User: The target is a cupin domain-containing protein from Clostridia: MYQTIVKKIDDEKWVKNPIHREVYLNTLLDENENQNVIVRLAKILPGGEILPHTHKNQETFYFLEGEGSVLINGERKRVKKGELVNAPAGCEHGILNDTSEEILLYCVFSPIQ
The starting nanobody, numbered sequentially along its chain, is: DVQLVESGGGLVHPGGSLRLSCAASGRTSILYLMGWFRQAPGKDREFVAAIDLSDDGTYYADSVQGRFTISRDNDKNSVYLQMNSLKPEDTAVYYCAAGKPRSRASEDFTLDYWGRGTQVTVSS

Predicted complex (target, then binder):
Amino acid sequence: MYQTIVKKIDDEKWVKNPIHREVYLNTLLDENENQNVIVRLAKILPGGEILPHTHKNQETFYFLEGEGSVLINGERKRVKKGELVNAPAGCEHGILNDTSEEILLYCVFSPIQ
Amino acid sequence: DVQLVESGGGLVHPGGSLRLSCAASGRTSILYLMGWFRQAPGKDREFVAAIDLSDDGTYYADSVQGRFTISRDNDKNSVYLQMNSLKPEDTAVYYCAAGKPRSRASEDFTLDYWGRGTQVTVSS
């Protein structure tokens, strides 16, 4: 049974992603707590990268801190704090942190199908 | 539990090709990601390529993009790495790795299982 909850970032739950370069994930809401979406924070250290990829989840990510080079529709564009990117299912995307500061993202994943 | 066995390594001239194979056995139904990492002498282990077994999404390191292709055989619990246009810089021990999902979100994996590695040497 789902209930109204309040979540706070738990710094002990950061987990290094084994595929991307210097990317850490921290899940705030999972499928046991939200019927429709998974919510995560993502942290990209300087020089790190979420590699170009596709997946069946639609993903929305909002830049809480930092800026980077985001692959959008086959082209790289600068995206920074206060901006949001929505990657529909199957659309290639990636984020390179080519700066000296961390990138912090608020990410929402819609379920497959 | 889960065992990973690599094969297909060897010595090849620059510009040549090799095809690596990784066979998974044991409790393979728990796996959601399989892929390849490599380690050259004196360097840290680095990511090469991976395939998400749930949706066949593929991932490649920049250094191998366009030259290497990862694929799988759904019925045999095996993944393959076709390595074309090999360079001396590709010389390394190549490890197969596999992992379980941590959640239903894409890219939320652990890499719990590792093979023993297979040597690839690219030399004139």
């Amino acid at each position: 049974m789902y209930q109204t909850i309040v979540k706070k970032i738990d710094d002990e739950k950061w987990v290094k992603n084994p595929i991307h370069r210097e990317v850490y994930l921290n899940t705030l809401l999972d499928e046991n707590e939200n019927q429709n979406v998974i919510v995560r924070l993502a942290k990209i250290l300087p020089g790190g990268e979420i590699l170009p990829h596709t997946h069946k989840n639609q993903e929305t990510f909002y830049f809480l801190e930092g800026e980077g080079s985001v692959l959008i529709n086959g082209e790289r564009k600068r995206v920074k704090k206060g901006e949001l990117v929505n990657a529909p299912a199957g659309c290639e995307h990636g984020i390179l942190n080519d700066t000296s500061e961390e990138i912090l993202l608020y990410c929402v994943f819609s379920p497959i199908q | 539990d889960v065992q990973l066995v690599e094969s297909g390594g060897g010595l090849v001239h620059p510009g040549g090709s090799l095809r690596l194979s990784c066979a998974a056995s044991g409790r393979t139904s728990i796996l959601y990601l399989m892929g390849w990492f490599r380690q050259a002498p004196g360097k840290d282990r680095e990511f090469v390529a991976a395939i998400d077994l749930s949706d066949d999404g593929t991932y490649y390191a920049d250094s191998v993009q366009g030259r290497f292709t990862i694929s799988r055989d759904n019925d045999k619990n095996s993944v393959y790495l076709q390595m074309n246009s090999l360079k001396p810089e590709d010389t390394a021990v190549y490890y197969c790795a596999a992992g379980k999902p941590r959640s239903r979100a894409s890219e939320d994996f652990t890499l719990d299982y590792w093979g023993r590695g297979t040597q690839v040497t690219v030399s004139s």

Reply: All structures here are computed, so every effect on binding is a prediction rather than a measurement.

User: Round 1 changes the binder's CDR3: R to L at position 102, E to L at 107 and L to S at 111. Does that tend to improve or spoil predicted binding?

Reply: It tends to spoil it, so the starting design remains the template, the best so far. There, R102 rests on target V15, L111 rests on P18, and E107 hydrogen-bonds to N17, H20 and H53. Leucine's side chain cannot hydrogen-bond, but the variant has no reliable modeled placement, and no single change can be blamed.

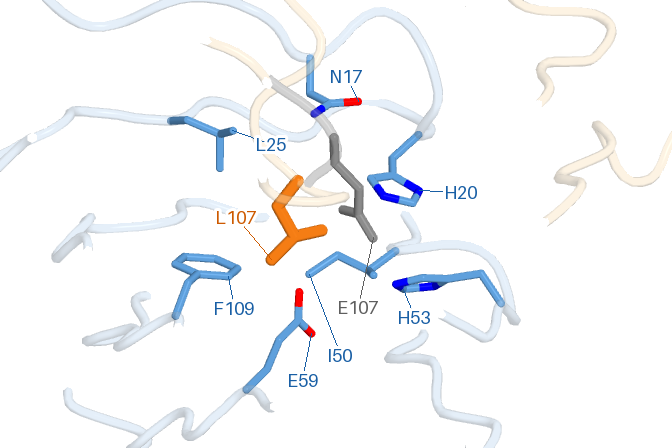
E to L at 107 near target N17, H20 and H53, with the old side chain gray, the new one orange and target residues blue. These views use one predicted model apiece and draw its polar contacts as dashes; the text counts only contacts that most of the models share.

User: True or false: with A to L at position 50, in CDR2, the binder is no longer predicted to bind as well as the template.

Reply: True, it is expected to bind less well. A50 only grazes target I19. Leucine may be too bulky there, though its position is uncertain.

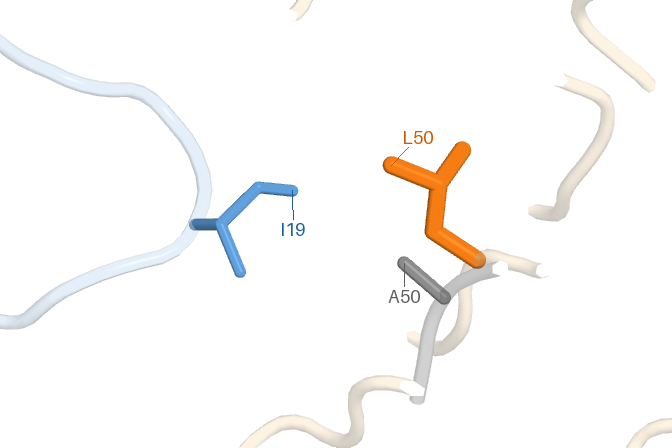
A to L at 50, beside target I19.

User: Judge the variant with R to S at position 104, E to Y at 107 and D to K at 108, all in CDR3: does predicted binding drop?

Reply: Yes, it drops. In the template, R104 forms a salt bridge with target E31, E107 bonds to the histidines, and D108 lies near target R40, where lysine could be repelled. Any of these might matter, and the model cannot dock the variant convincingly.

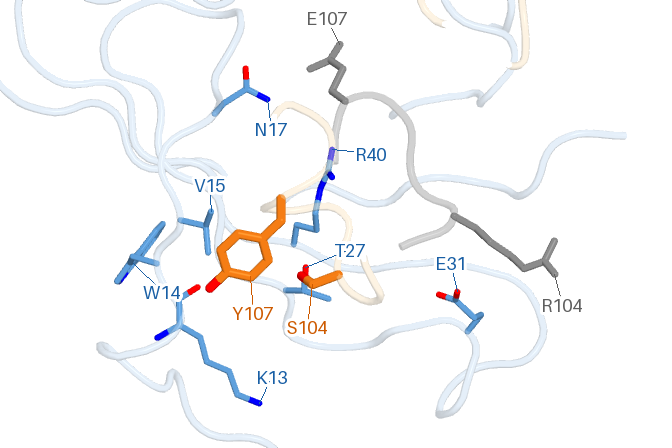
E to Y at 107 and R to S at 104, overlaid on the template's pose near target N17, E31 and R40.

User: Should I expect R to T at position 102, alone, to leave binding intact or alter it?

Reply: Expect it to alter it, for the worse. Arginine's long stem lies against target V15, and threonine may be too short to replace it. No dependable complex emerges to confirm that.

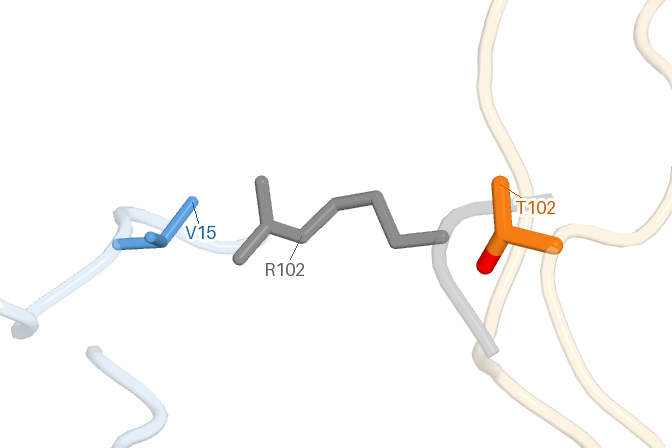
R to T at 102, beside target V15.

User: Does D to F at position 108 tend to help or hurt in the models?

Reply: It tends to hurt. D108 lightly touches target T27 and R40. A bulky, uncharged ring may fit poorly by these polar residues, although the variant's arrangement is unresolved.

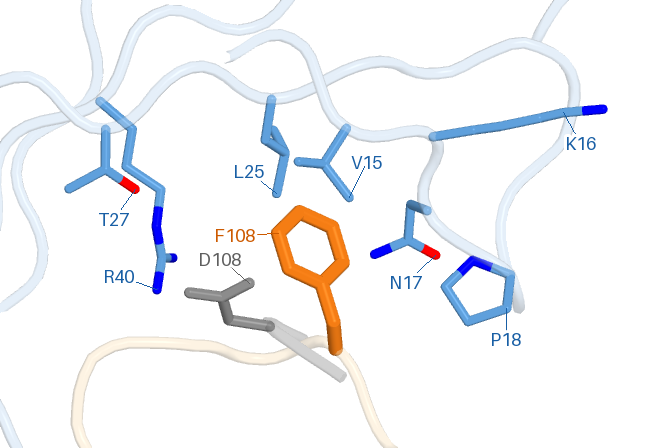
D to F at 108, near target L25, T27 and R40.

User: True or false: F to G at position 109, in CDR3, leaves predicted binding below the template's.

Reply: True, it is predicted to bind less well, with no trustworthy placement. The binder's F109 only brushes target P18, which hardly explains the loss. Perhaps the ring supports the loop and glycine loosens it.

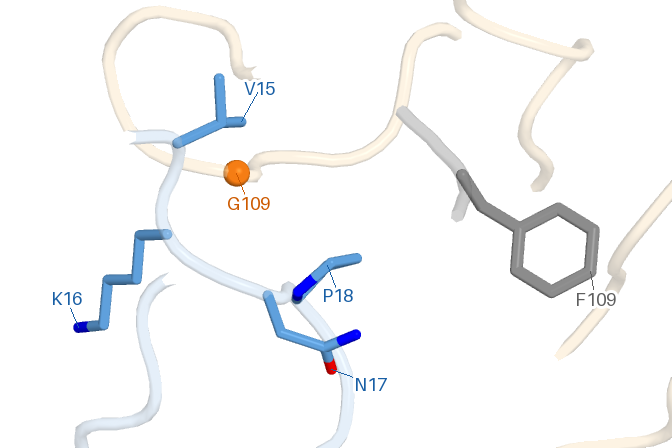
F to G at 109, overlaid on the template's pose near target P18.

User: Judge S to P at position 106, in CDR3: does predicted binding drop?

Reply: No, it climbs, and this becomes the template. S106 touches target H55 and hydrogen-bonds to R40 and N57. Proline gives up the bonding to N57 but keeps the backbone bond to R40, and nestles against H55, N57 and the target's F109. Binder R104 also gains contact with target I112. The ring probably fills this spot better while stiffening the loop.

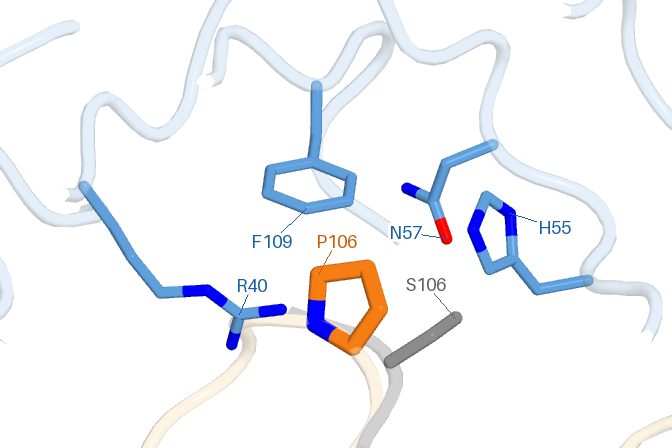
S to P at 106, among target R40, H55, N57 and F109.

User: Next come I to S at position 30 in CDR1, with G to A at 99 and P to S at 106 in CDR3. Should I expect binding to stay intact or shift?

Reply: Expect a large shift for the worse, with no credible docking. Losing proline undoes the previous gain. Neither I30 nor G99 steadily touches the target, so any harm from changing them may come through loop shape.

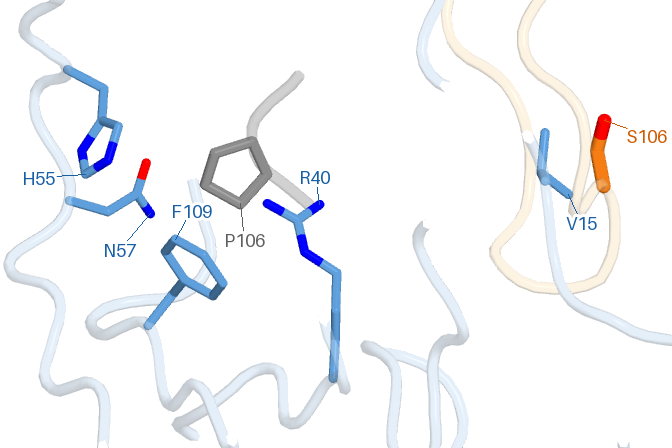
P to S at 106, overlaid on the template's pose near target R40, H55 and N57.

User: Does A to S at position 105, in CDR3, tend to improve or spoil modeled binding?

Reply: It tends to improve it, and the template takes it up. Alanine leans on target I38, whereas serine hydrogen-bonds to R40. The hydroxyl seems to add a useful polar link with little extra bulk.

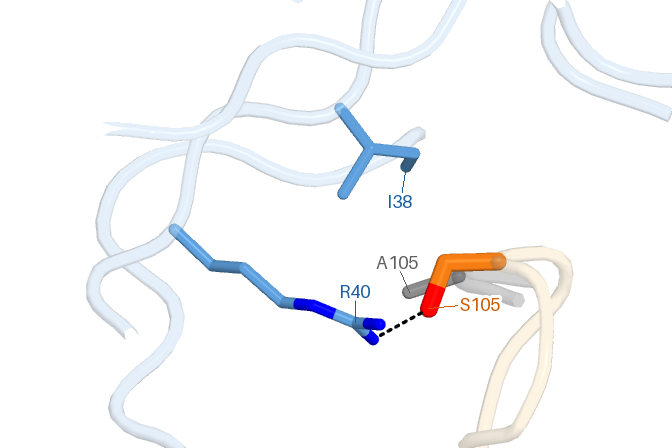
A to S at 105, beside target I38 and R40.

User: True or false: with P to R at position 101, S to G at 103 and R to S at 104, all in CDR3, predicted binding falls short of the template's.

Reply: False; it is predicted to bind better, and all three carry forward. Positions 101 and 103, previously without steady contacts, now skim target Q113 and E31 respectively. S104 loses arginine's contacts with I112 and Q113 but stays against E31, adding a backbone hydrogen bond. Binder P106 gains target I38 and E107 gains H55, though E107 also nears the like-charged target E59 and binder F109 eases off P18. The loop appears to resettle, with no one change clearly responsible.

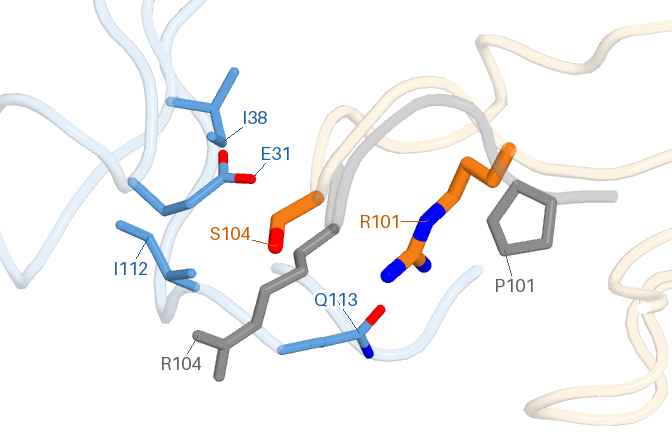
R to S at 104 and P to R at 101, near target E31, I112 and Q113.

User: Judge S to A at position 54, G to N at 57 and Y to D at 59, all in CDR2: does predicted binding drop?

Reply: Yes, steeply, and the model finds no firm placement. S54 and G57 merely graze target K56 and T54, but Y59 lies against I19, H20 and H53. Trading that ring for a small charged group is the likeliest cause, though it is not tested alone.

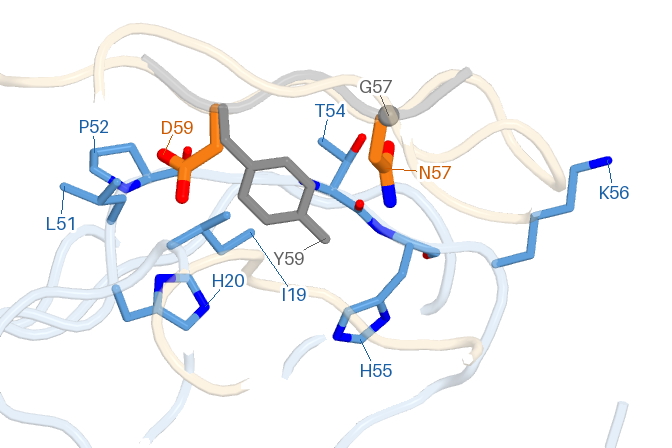
Y to D at 59 and G to N at 57, overlaid on the template's pose near target I19, H20 and T54.

User: Should I expect R to K at position 101 to preserve binding or alter it?

Reply: Expect it to alter it, for the worse. Lysine loses the light touch on target Q113, while binder P106 loses N57 and E107 loses H55. Positive charge alone seems insufficient; arginine's longer, broader side chain may help position the loop.

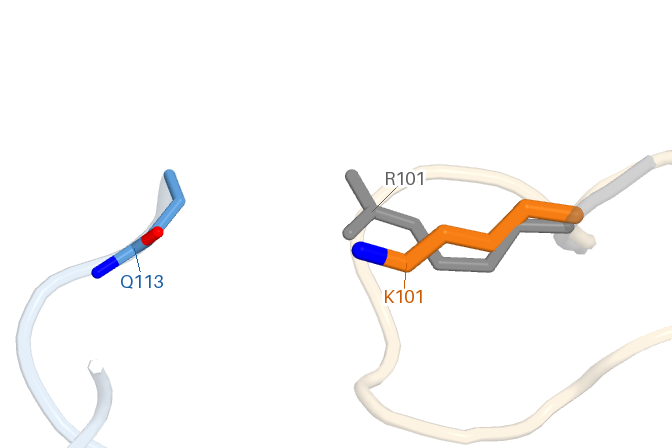
R to K at 101, near target Q113.

User: Do R to L at position 101, R to W at 102 and S to D at 105 tend to improve or spoil predicted binding?

Reply: They tend to spoil it badly. They remove the arginines near target Q113 and V15, along with the hydroxyl that bonds to R40. Without a reliable complex, their effects cannot be separated.

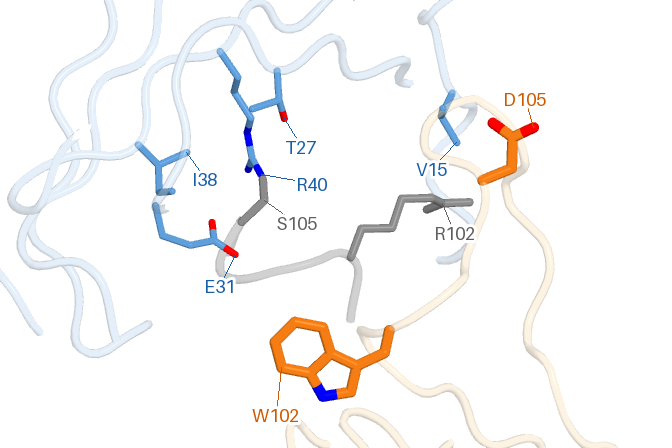
R to W at 102 and S to D at 105, overlaid on the template's pose near target V15 and R40.

User: True or false: with Y to F at position 59, S to D at 105 and E to D at 107, the binder is no longer predicted to match the template.

Reply: True, it is expected to bind far less well. F59 keeps tyrosine's contacts. D105 bonds to target T27 instead of R40, despite its complementary charge. D107 retains hydrogen bonds to N17 and H53 but loses H20 and H55. Binder S104 also lets go of E31, and P106 of I38. Aspartate at 105 features in this loss and the last, making it a suspect.

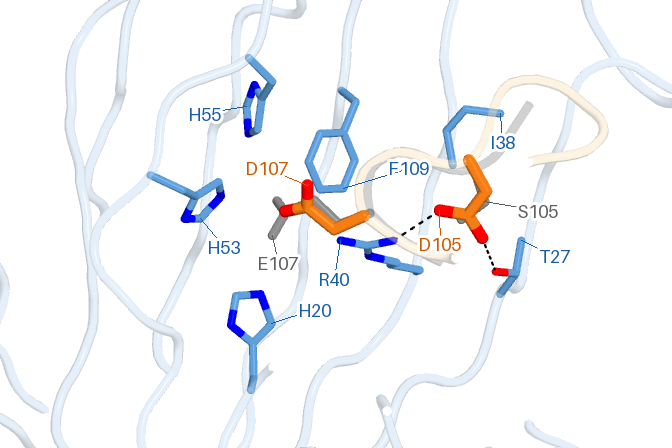
E to D at 107 and S to D at 105, near target H20, T27, R40 and H53.

User: Judge S back to R at position 104: does predicted binding drop?

Reply: No, it holds about steady, and the template keeps serine. Both residues touch target E31 and bond to it through the backbone. Arginine also reaches I112 and Q113, to no evident benefit. This suggests the gain in round 10 owes more to position 101 or 103.

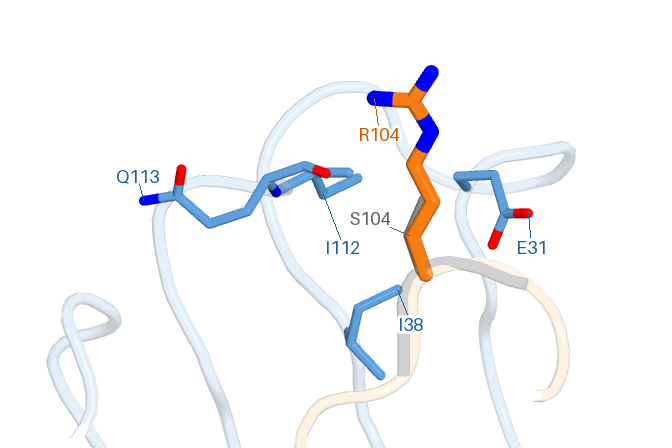
S to R at 104, near target E31, I112 and Q113.

User: Should I expect E to D at position 107, F to Y at 109 and T to V at 110, all in CDR3, to leave binding intact or shift it?

Reply: Expect a shift for the better, giving a new template. D107 keeps the hydrogen bonds to target N17 and H20 and settles against H20, leaving H53 and H55. It also sits clear of target E59, possibly easing repulsion. Y109 brushes P18 and I19 as phenylalanine does, and position 110 still has no steady contact. The credit stays shared, but aspartate at 107 is unlikely to explain round 14 by itself.

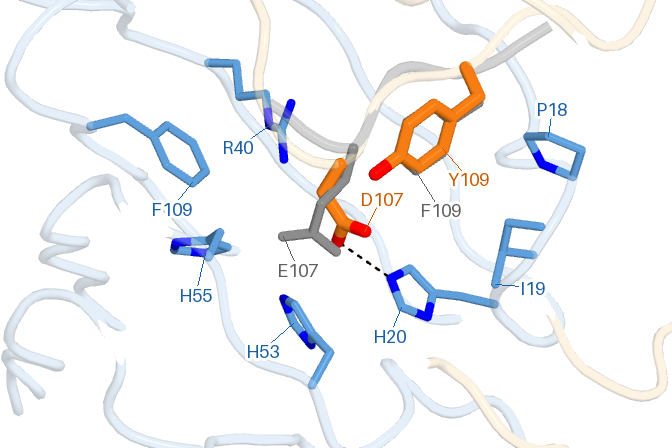
E to D at 107 and F to Y at 109, near target P18, I19 and H20.

User: Does S to D at position 54 tend to improve or spoil modeled binding?

Reply: It seems to do neither, so the template stands. Aspartate, like serine, only grazes target K56, forming no salt bridge, and binder P106 loses contact with I38.

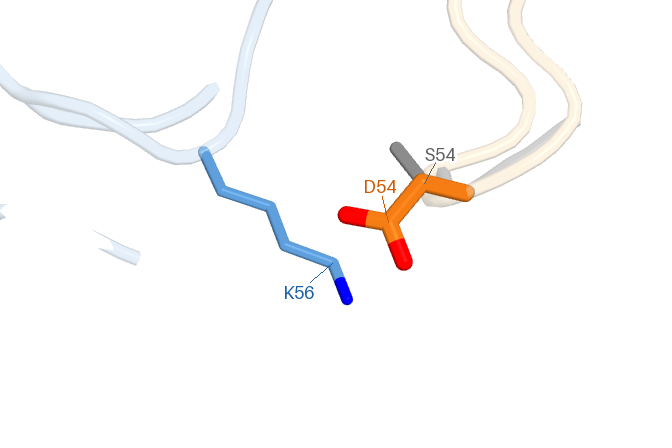
S to D at 54, beside target K56.

User: Which design is best overall?

Reply: The round 16 template, predicted to bind far better than the start, with a confidently modeled interface: DVQLVESGGGLVHPGGSLRLSCAASGRTSILYLMGWFRQAPGKDREFVAAIDLSDDGTYYADSVQGRFTISRDNDKNSVYLQMNSLKPEDTAVYYCAAGKRRGSSPDDYVLDYWGRGTQVTVSS

It carries R101, G103, S104, S105, P106, D107, Y109 and V110, all in CDR3.

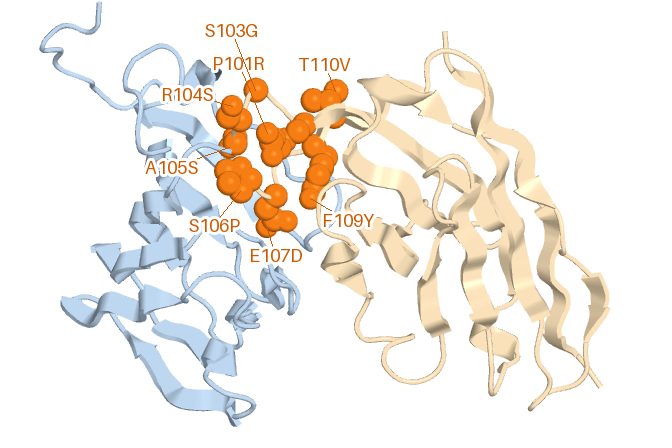
The final complex, with the target pale blue, the binder pale orange and side chains that differ from the start as orange spheres.

User: What does this target want from a binder?

Reply: The predictions favor a closely fitted CDR3: a small hydroxyl at 105 for target R40, proline at 106 against I38, N57 and F109, and an acidic residue at 107 for N17 and H20. They prefer arginine at 101 and 102, aspartate at 108 by target L25, and an aromatic ring at 109. Serine and arginine both suit 104, whose backbone bonds to E31.

Around that loop, binder L33, F47 and Y59 cover target I19, and L111 covers P18, so nonpolar or aromatic side chains look worth keeping there. Binder D55 meets target K56, and D62 forms a salt bridge with R21, though it lies close to the like-charged E49.

The predictions argue against leucine at 50, lysine at 101, threonine at 102, phenylalanine at 108 and glycine at 109. Less certainly, because they appear only alongside other changes, they also disfavor aspartate at 59 or 105 and leucine or tyrosine at 107.